A glutamate with leucines close by on its helix marks this site on the DUF2017 domain-containing protein from Actinomycetaceae. It offers the starting antibody Fv a charge to pair with, a hydrogen bond partner and a surface for aromatic rings.

Target sequence: MRCFLPLVASELCGDLPVRELVTPSTGATSAEEREWFEYEAAVAASLISLELVRDLEEPTQRRIVVALEGDPVWENVEAILVDGLEAEPLVRRACAARTQEEADEVVEELLDALLEWFDVSERVQLCQALNSHN

Starting binder: VH: EVQLVQSGAEVKKPGASVKVSCKASGYTFTSSGIHWVRQAPGQGLEWIGGIRPRRGNEIYRRKFQGRVTMTADTSTSTVYMELSSLRSEDTAVYYCARILVFPLDYWGQGTLVTVSS VL: DVQVTQSPSSLSASVGDRVTITCRSSQSSALSKYYKSISWYLHKPGKAPQLLIYETSKRASGVPDRFSGSGSGTDFTLTISSLQPEDFATYYCMQRIFLFYTFGQGTKVEIK

All structures and outcomes here are computed predictions, and nothing has been measured. HC and LC denote the binder's heavy and light chains, numbered sequentially rather than by an antibody scheme. The glutamate is target Glu51. Each mutant is compared with the parent sequence, the best design up to that point.

## Mutant 1

HC arginine 52 to lysine is paired with LC leucine 31 to phenylalanine. The arginine forms a salt bridge and a hydrogen bond with target Asp55, while the leucine grazes target Leu47, Val107 and Leu111.

The mutant is predicted to be a far worse binder than the parent sequence. It cannot be placed reliably on the target, so contacts cannot tell us which mutation is responsible.

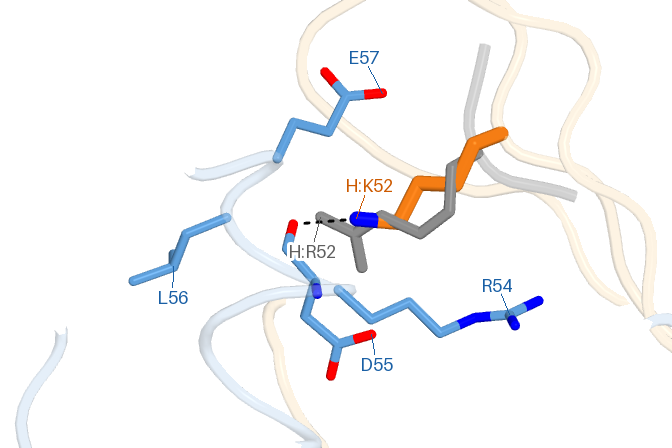
HC arginine 52 to lysine near target Asp55 and Glu57, with the old side chain gray, the new one orange and target residues blue. In every panel, a dashed line is a polar contact in that particular model; the description keeps to bonds found in a majority of the models.

## Mutant 2

The LC takes three mutations: alanine 30 to aspartate, tyrosine 35 to aspartate and arginine 96 to leucine. Ala30 has no lasting contact, Tyr35 touches target Leu47 and hydrogen bonds to Glu51, and Arg96 pairs with target Glu51 and Asp55.

Carrying these, the binder is expected to be much weaker. Its position is uncertain, but removing a positive charge and adding two negative ones plausibly suits this acidic surface poorly.

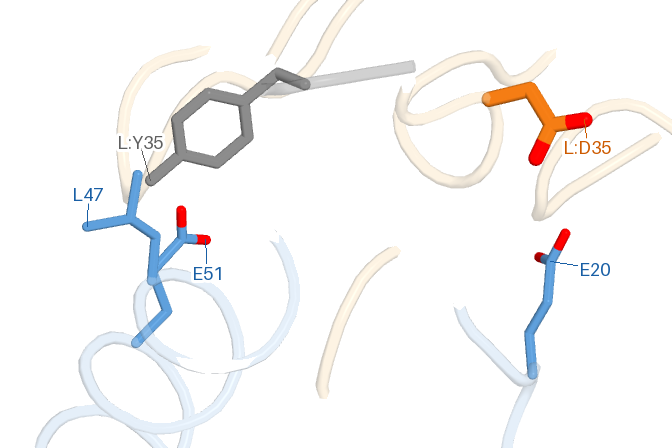
LC tyrosine 35 to aspartate, overlaid on the parent's pose beside target Glu20, Leu47 and Glu51.

## Mutant 3

HC arginine 52 to histidine changes a partner of target Asp55. With it, LC phenylalanine 100 to proline replaces a ring lying against target Thr99 and Gln100.

The modelled mutant engages the target far less strongly than the parent sequence. No dependable arrangement emerges, though the lost charge or proline's constraint on the loop could contribute.

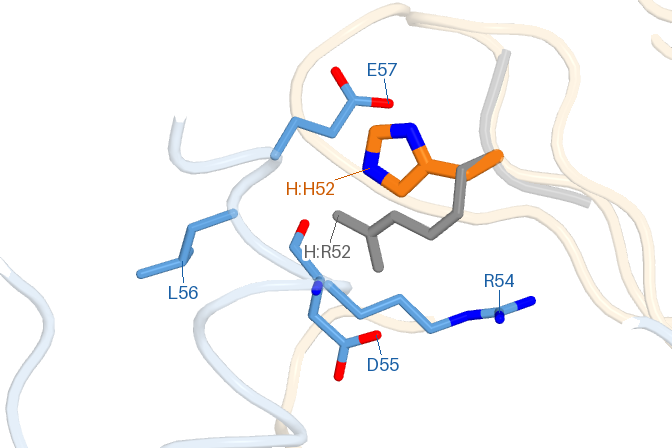
HC arginine 52 to histidine, overlaid on the parent's pose near target Asp55 and Glu57.

## Mutant 4

LC leucine 99 to phenylalanine alters a CDR-L3 residue resting on target Arg54.

The binder roughly keeps its predicted affinity, and the parent sequence stays. The ring also reaches target Leu50, Glu51, Ala94 and Ala103, while HC Ile59 leaves target Arg98. There appears to be room here, but more contact need not mean a better design.

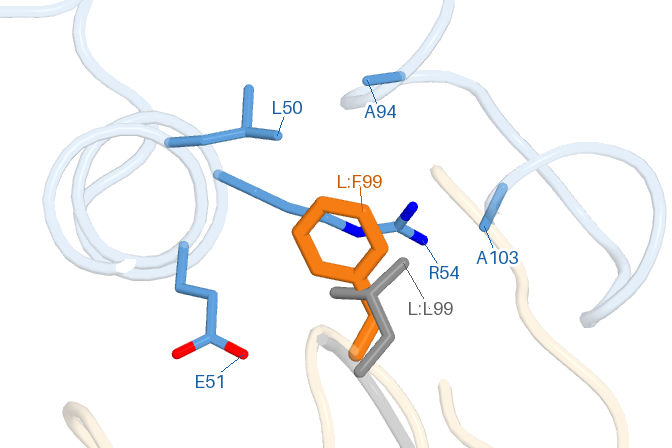
LC leucine 99 to phenylalanine among target Leu50, Glu51, Arg54, Ala94 and Ala103.

## Mutant 5

HC arginine 54 to histidine joins LC tyrosine 34 to valine and LC glutamate 55 to asparagine. The arginine touches target Glu57, the tyrosine covers target Glu40, Val43, Ala44 and Leu47, and the glutamate sits near the like charge of target Glu20.

Calculations indicate that the combination disfavors complex formation. Without a trustworthy structure, we can only suspect that lost packing outweighs any relief of repulsion.

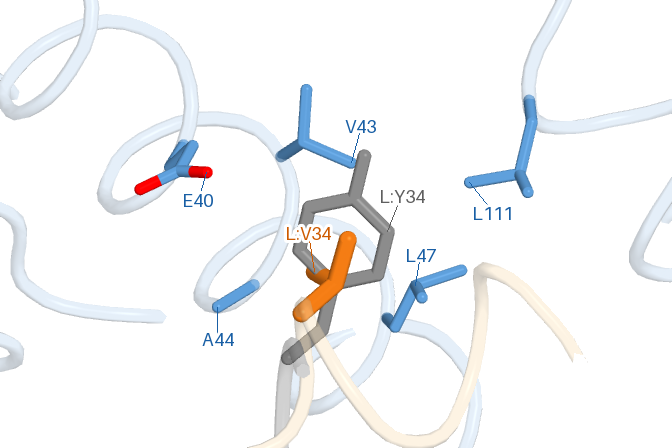
LC tyrosine 34 to valine beside target Glu40, Val43, Ala44 and Leu47.

## Mutant 6

HC arginine 55 to lysine and LC lysine 33 to asparagine change residues that brush target Glu57 and Glu40, respectively.

The prediction is a worse binder than the parent sequence. HC Lys55 retains its faint contact and LC Asn33 has no steady one, a difference too small to explain the result well.

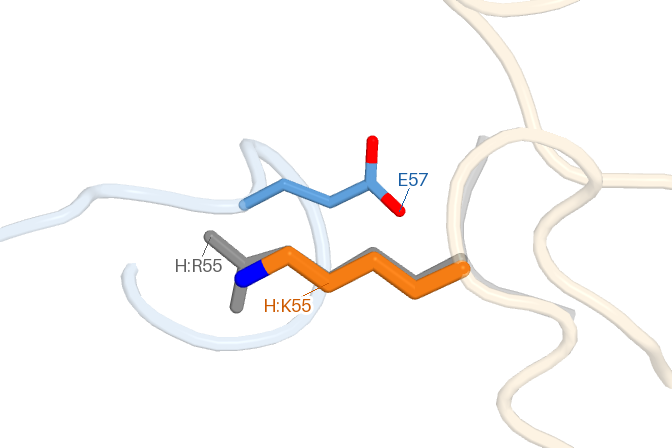
HC arginine 55 to lysine next to target Glu57.

## Mutant 7

LC phenylalanine 98 to leucine replaces a ring set among target Leu50, Glu51, Ala94, Ala103 and Val107.

With leucine, the binder is expected to be far weaker, and it finds no well-defined placement. The smaller side chain probably cannot fill this largely nonpolar patch between helices.

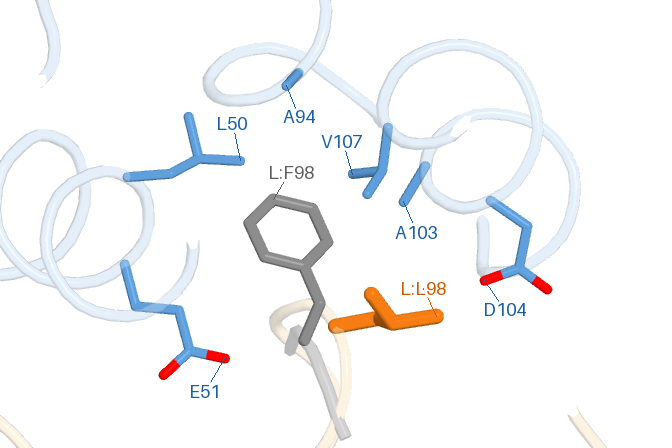
LC phenylalanine 98 to leucine among target Leu50, Glu51, Ala94, Ala103 and Val107.

## Mutant 8

HC arginine 52 to tyrosine accompanies LC leucine 99 to phenylalanine. The old residues contact target Asp55 and Arg54, respectively.

This mutant is predicted to engage the target more strongly, and it becomes the parent sequence. HC Tyr52 hydrogen bonds to target Asp55 and lies against Arg54 and Glu57. LC Phe99 fills the same pocket as in mutant 4 and takes over from LC Phe98 a backbone hydrogen bond to target Glu51. Since Phe99 alone is neutral, the tyrosine likely supplies the gain, by itself or in cooperation with it.

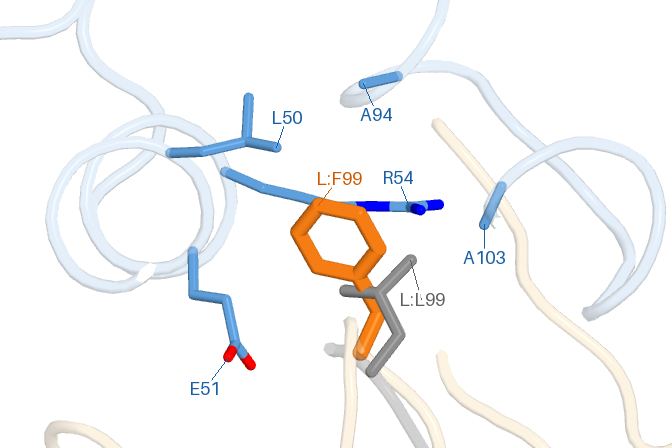
LC leucine 99 to phenylalanine, with target Leu50, Glu51, Arg54, Ala94 and Ala103.

## Mutant 9

LC tyrosine 34 to valine now comes alone. In the current parent, the tyrosine touches target Val22, Pro24, Glu40, Ala41 and Ala44, and hydrogen bonds to Ser25 and Glu40.

The binder loses predicted affinity. Valine reaches only target Ala44, and LC Lys58 loses a salt bridge to target Glu20. The tyrosine's reach and hydroxyl seem hard to replace with a short branched side chain.

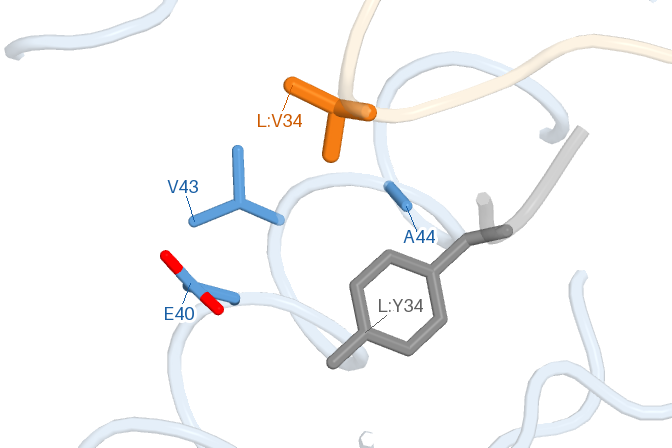
LC tyrosine 34 to valine near target Glu40, Val43 and Ala44, with the parent overlaid on the new pose.

## Mutant 10

HC arginine 54 to lysine changes a CDR-H2 residue that lies against target Glu57 and hydrogen bonds to it through both backbone and side chain.

Calculations indicate that the mutation strongly favors complex formation, and it is carried forward. Lysine keeps the packing and the bond from its own backbone. HC Asn57 gains a hydrogen bond to target Glu57, while LC Tyr34 and Glu55 meet target Leu111 and Glu20, respectively. Lysine may let the loop settle better, although these contacts hardly explain so large an effect.

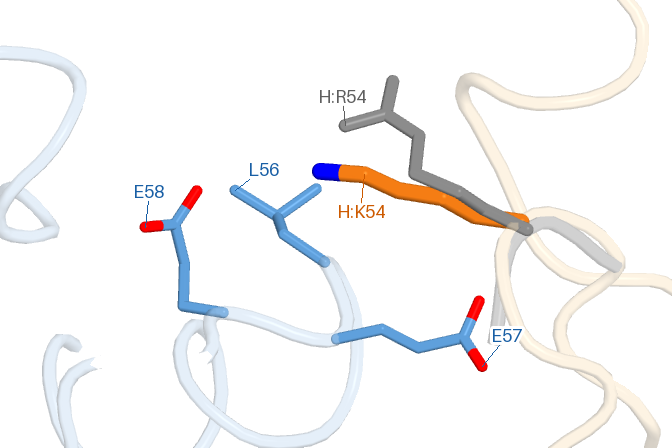
HC arginine 54 to lysine beside target Leu56, Glu57 and Glu58, with the parent overlaid on the new pose.

## Mutant 11

The HC takes arginine 55 to leucine, isoleucine 99 to aspartate and phenylalanine 102 to methionine. Arg55 contacts target Glu57, Ile99 skims target Asp55, and Phe102 rests on target Ile48 and Glu51.

The mutant is a far worse binder in the prediction. Leu55 preserves the old contacts, but Asp99 brings a like charge close to target Asp55, and Met102 makes no steady contact. Repulsion and lost packing are both reasonable suspects.

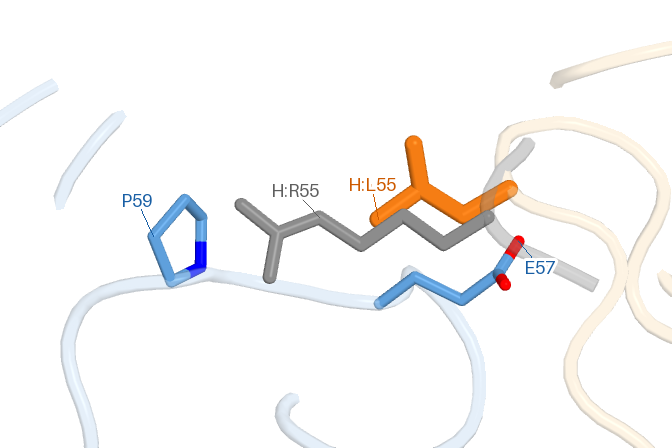
HC arginine 55 to leucine near target Glu57 and Pro59.

## Mutant 12

LC phenylalanine 98 to leucine is combined with LC phenylalanine 100 to proline. The first ring now touches target Leu47 and Val107, and the second target Arg98, Thr99 and Gln100.

Carrying both, the binder is expected to be much weaker. It shifts on the target, with Leu98 meeting target Glu51 and Ala103, Pro100 losing contact, and CDR-H2 giving up some bonds to target Glu57. Together with mutants 3 and 7, this suggests that the rings help seat the whole Fv.

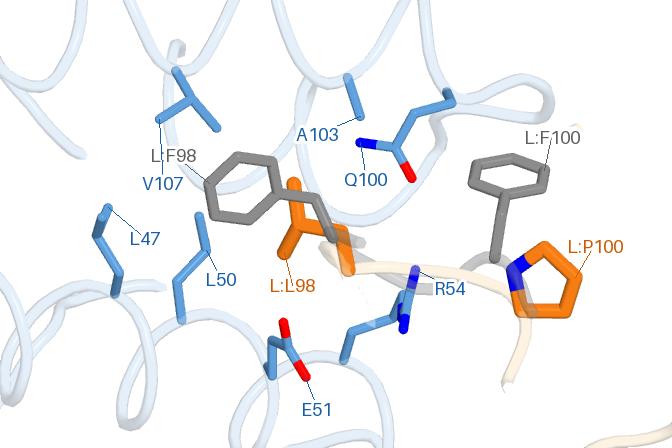
LC phenylalanine 98 to leucine and phenylalanine 100 to proline, near target Leu47, Glu51, Gln100 and Val107.

## Mutant 13

HC isoleucine 99 to glutamine comes with LC tyrosine 35 to phenylalanine and LC phenylalanine 99 to tryptophan. The isoleucine and tyrosine only graze target Asp55 and Asp104, respectively, while the phenylalanine occupies the pocket by target Leu50 and Ala94.

The modelled mutant engages the target more strongly and becomes the parent sequence. HC Gln99 hydrogen bonds to target Asp55, and LC Phe35 has no stable contact. LC Trp99 extends to target Cys95 and adds a hydrogen bond to the backbone of Glu51. A neutral donor beside an acid and a fuller pocket may both help, but their effects cannot be separated.

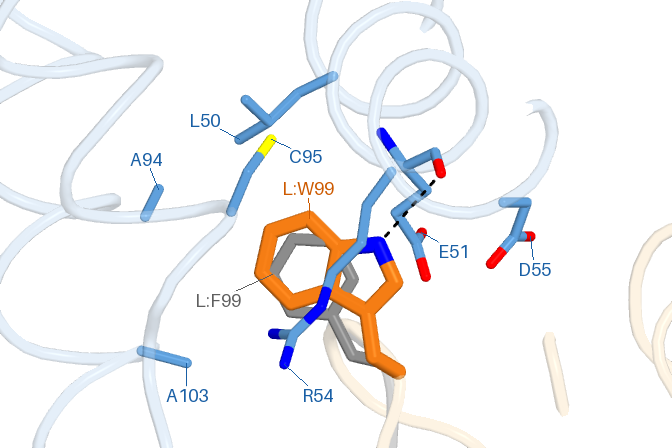
LC phenylalanine 99 to tryptophan among target Leu50, Glu51, Arg54, Ala94 and Cys95.

## Mutant 14

The HC takes tyrosine 52 to lysine, glycine 56 to aspartate and asparagine 57 to tyrosine. Tyr52 hydrogen bonds to target Asp55, and the other two to target Glu57.

The binder loses computed affinity. Lys52 still reaches both target residues, but Asp56 and Tyr57 disengage, and HC Lys54 and Arg55 lose their backbone bonds to target Glu57. New contacts elsewhere apparently do not repay the disruption of this loop.

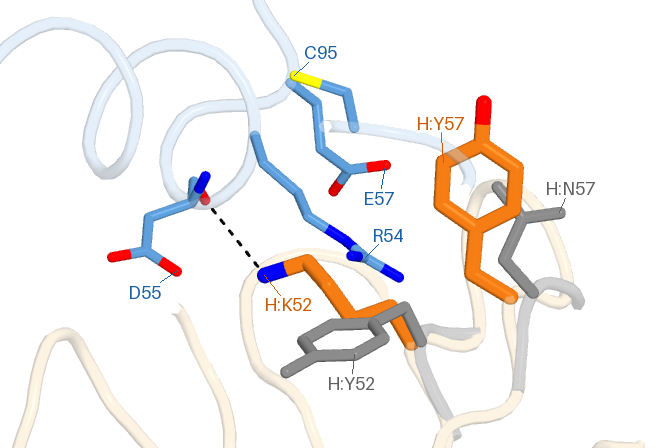
HC tyrosine 52 to lysine and asparagine 57 to tyrosine near target Asp55 and Glu57, with the parent overlaid on the new pose.

## Mutant 15

LC phenylalanine 98 to tyrosine adds a hydroxyl to a ring lying against target Glu51 and Val107.

Calculations indicate that this disfavors complex formation. The ring now contacts target Ala103, Asp104 and Val107, and HC Lys54 loses a hydrogen bond to target Leu56. The hydroxyl may be awkward to accommodate in this partly nonpolar space.

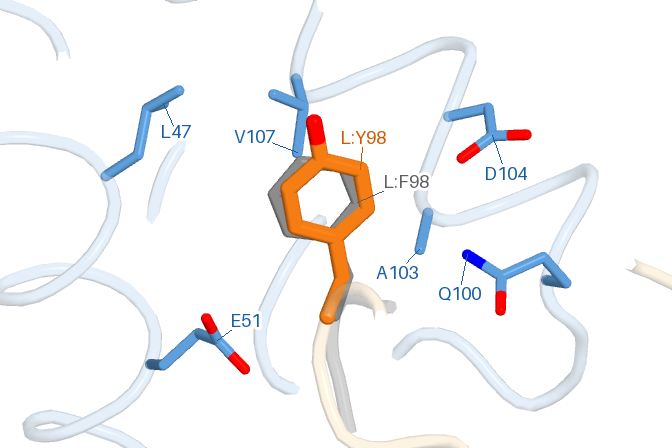
LC phenylalanine 98 to tyrosine beside target Glu51, Ala103, Asp104 and Val107.

## What the target asks of a binder

The best design is mutant 13, predicted to bind far better than the start. It carries HC Tyr52, Lys54 and Gln99, with LC Phe35 and Trp99.

Final sequence: VH: EVQLVQSGAEVKKPGASVKVSCKASGYTFTSSGIHWVRQAPGQGLEWIGGIYPKRGNEIYRRKFQGRVTMTADTSTSTVYMELSSLRSEDTAVYYCARQLVFPLDYWGQGTLVTVSS VL: DVQVTQSPSSLSASVGDRVTITCRSSQSSALSKYFKSISWYLHKPGKAPQLLIYETSKRASGVPDRFSGSGSGTDFTLTISSLQPEDFATYYCMQRIFWFYTFGQGTKVEIK

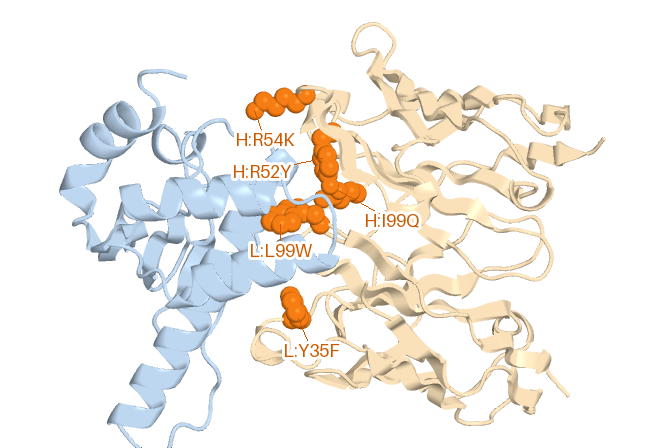
The final complex, with the target pale blue, the binder pale orange and side chains that differ from the start as orange spheres.

The predictions favor an aromatic CDR-L3: phenylalanine at LC 98, a large ring such as tryptophan at LC 99, and phenylalanine at LC 100. Beside them, LC Arg96 pairs with target Glu51 and Asp55, while LC Tyr34 covers the helix around target Ala44.

In the HC, they favor neutral hydrogen bond donors facing target Asp55, namely Tyr52 and Gln99, with Phe102 against target Glu51. They also favor lysine at HC 54, in a loop whose Gly56 and Asn57 help hold target Glu57 through backbone bonds.

Single mutations argue against leucine or tyrosine at LC 98 and valine at LC 34. Combined mutations warn, less specifically, against proline at LC 100, disturbing the CDR-H2 turn, and placing new acidic side chains against this already acidic surface.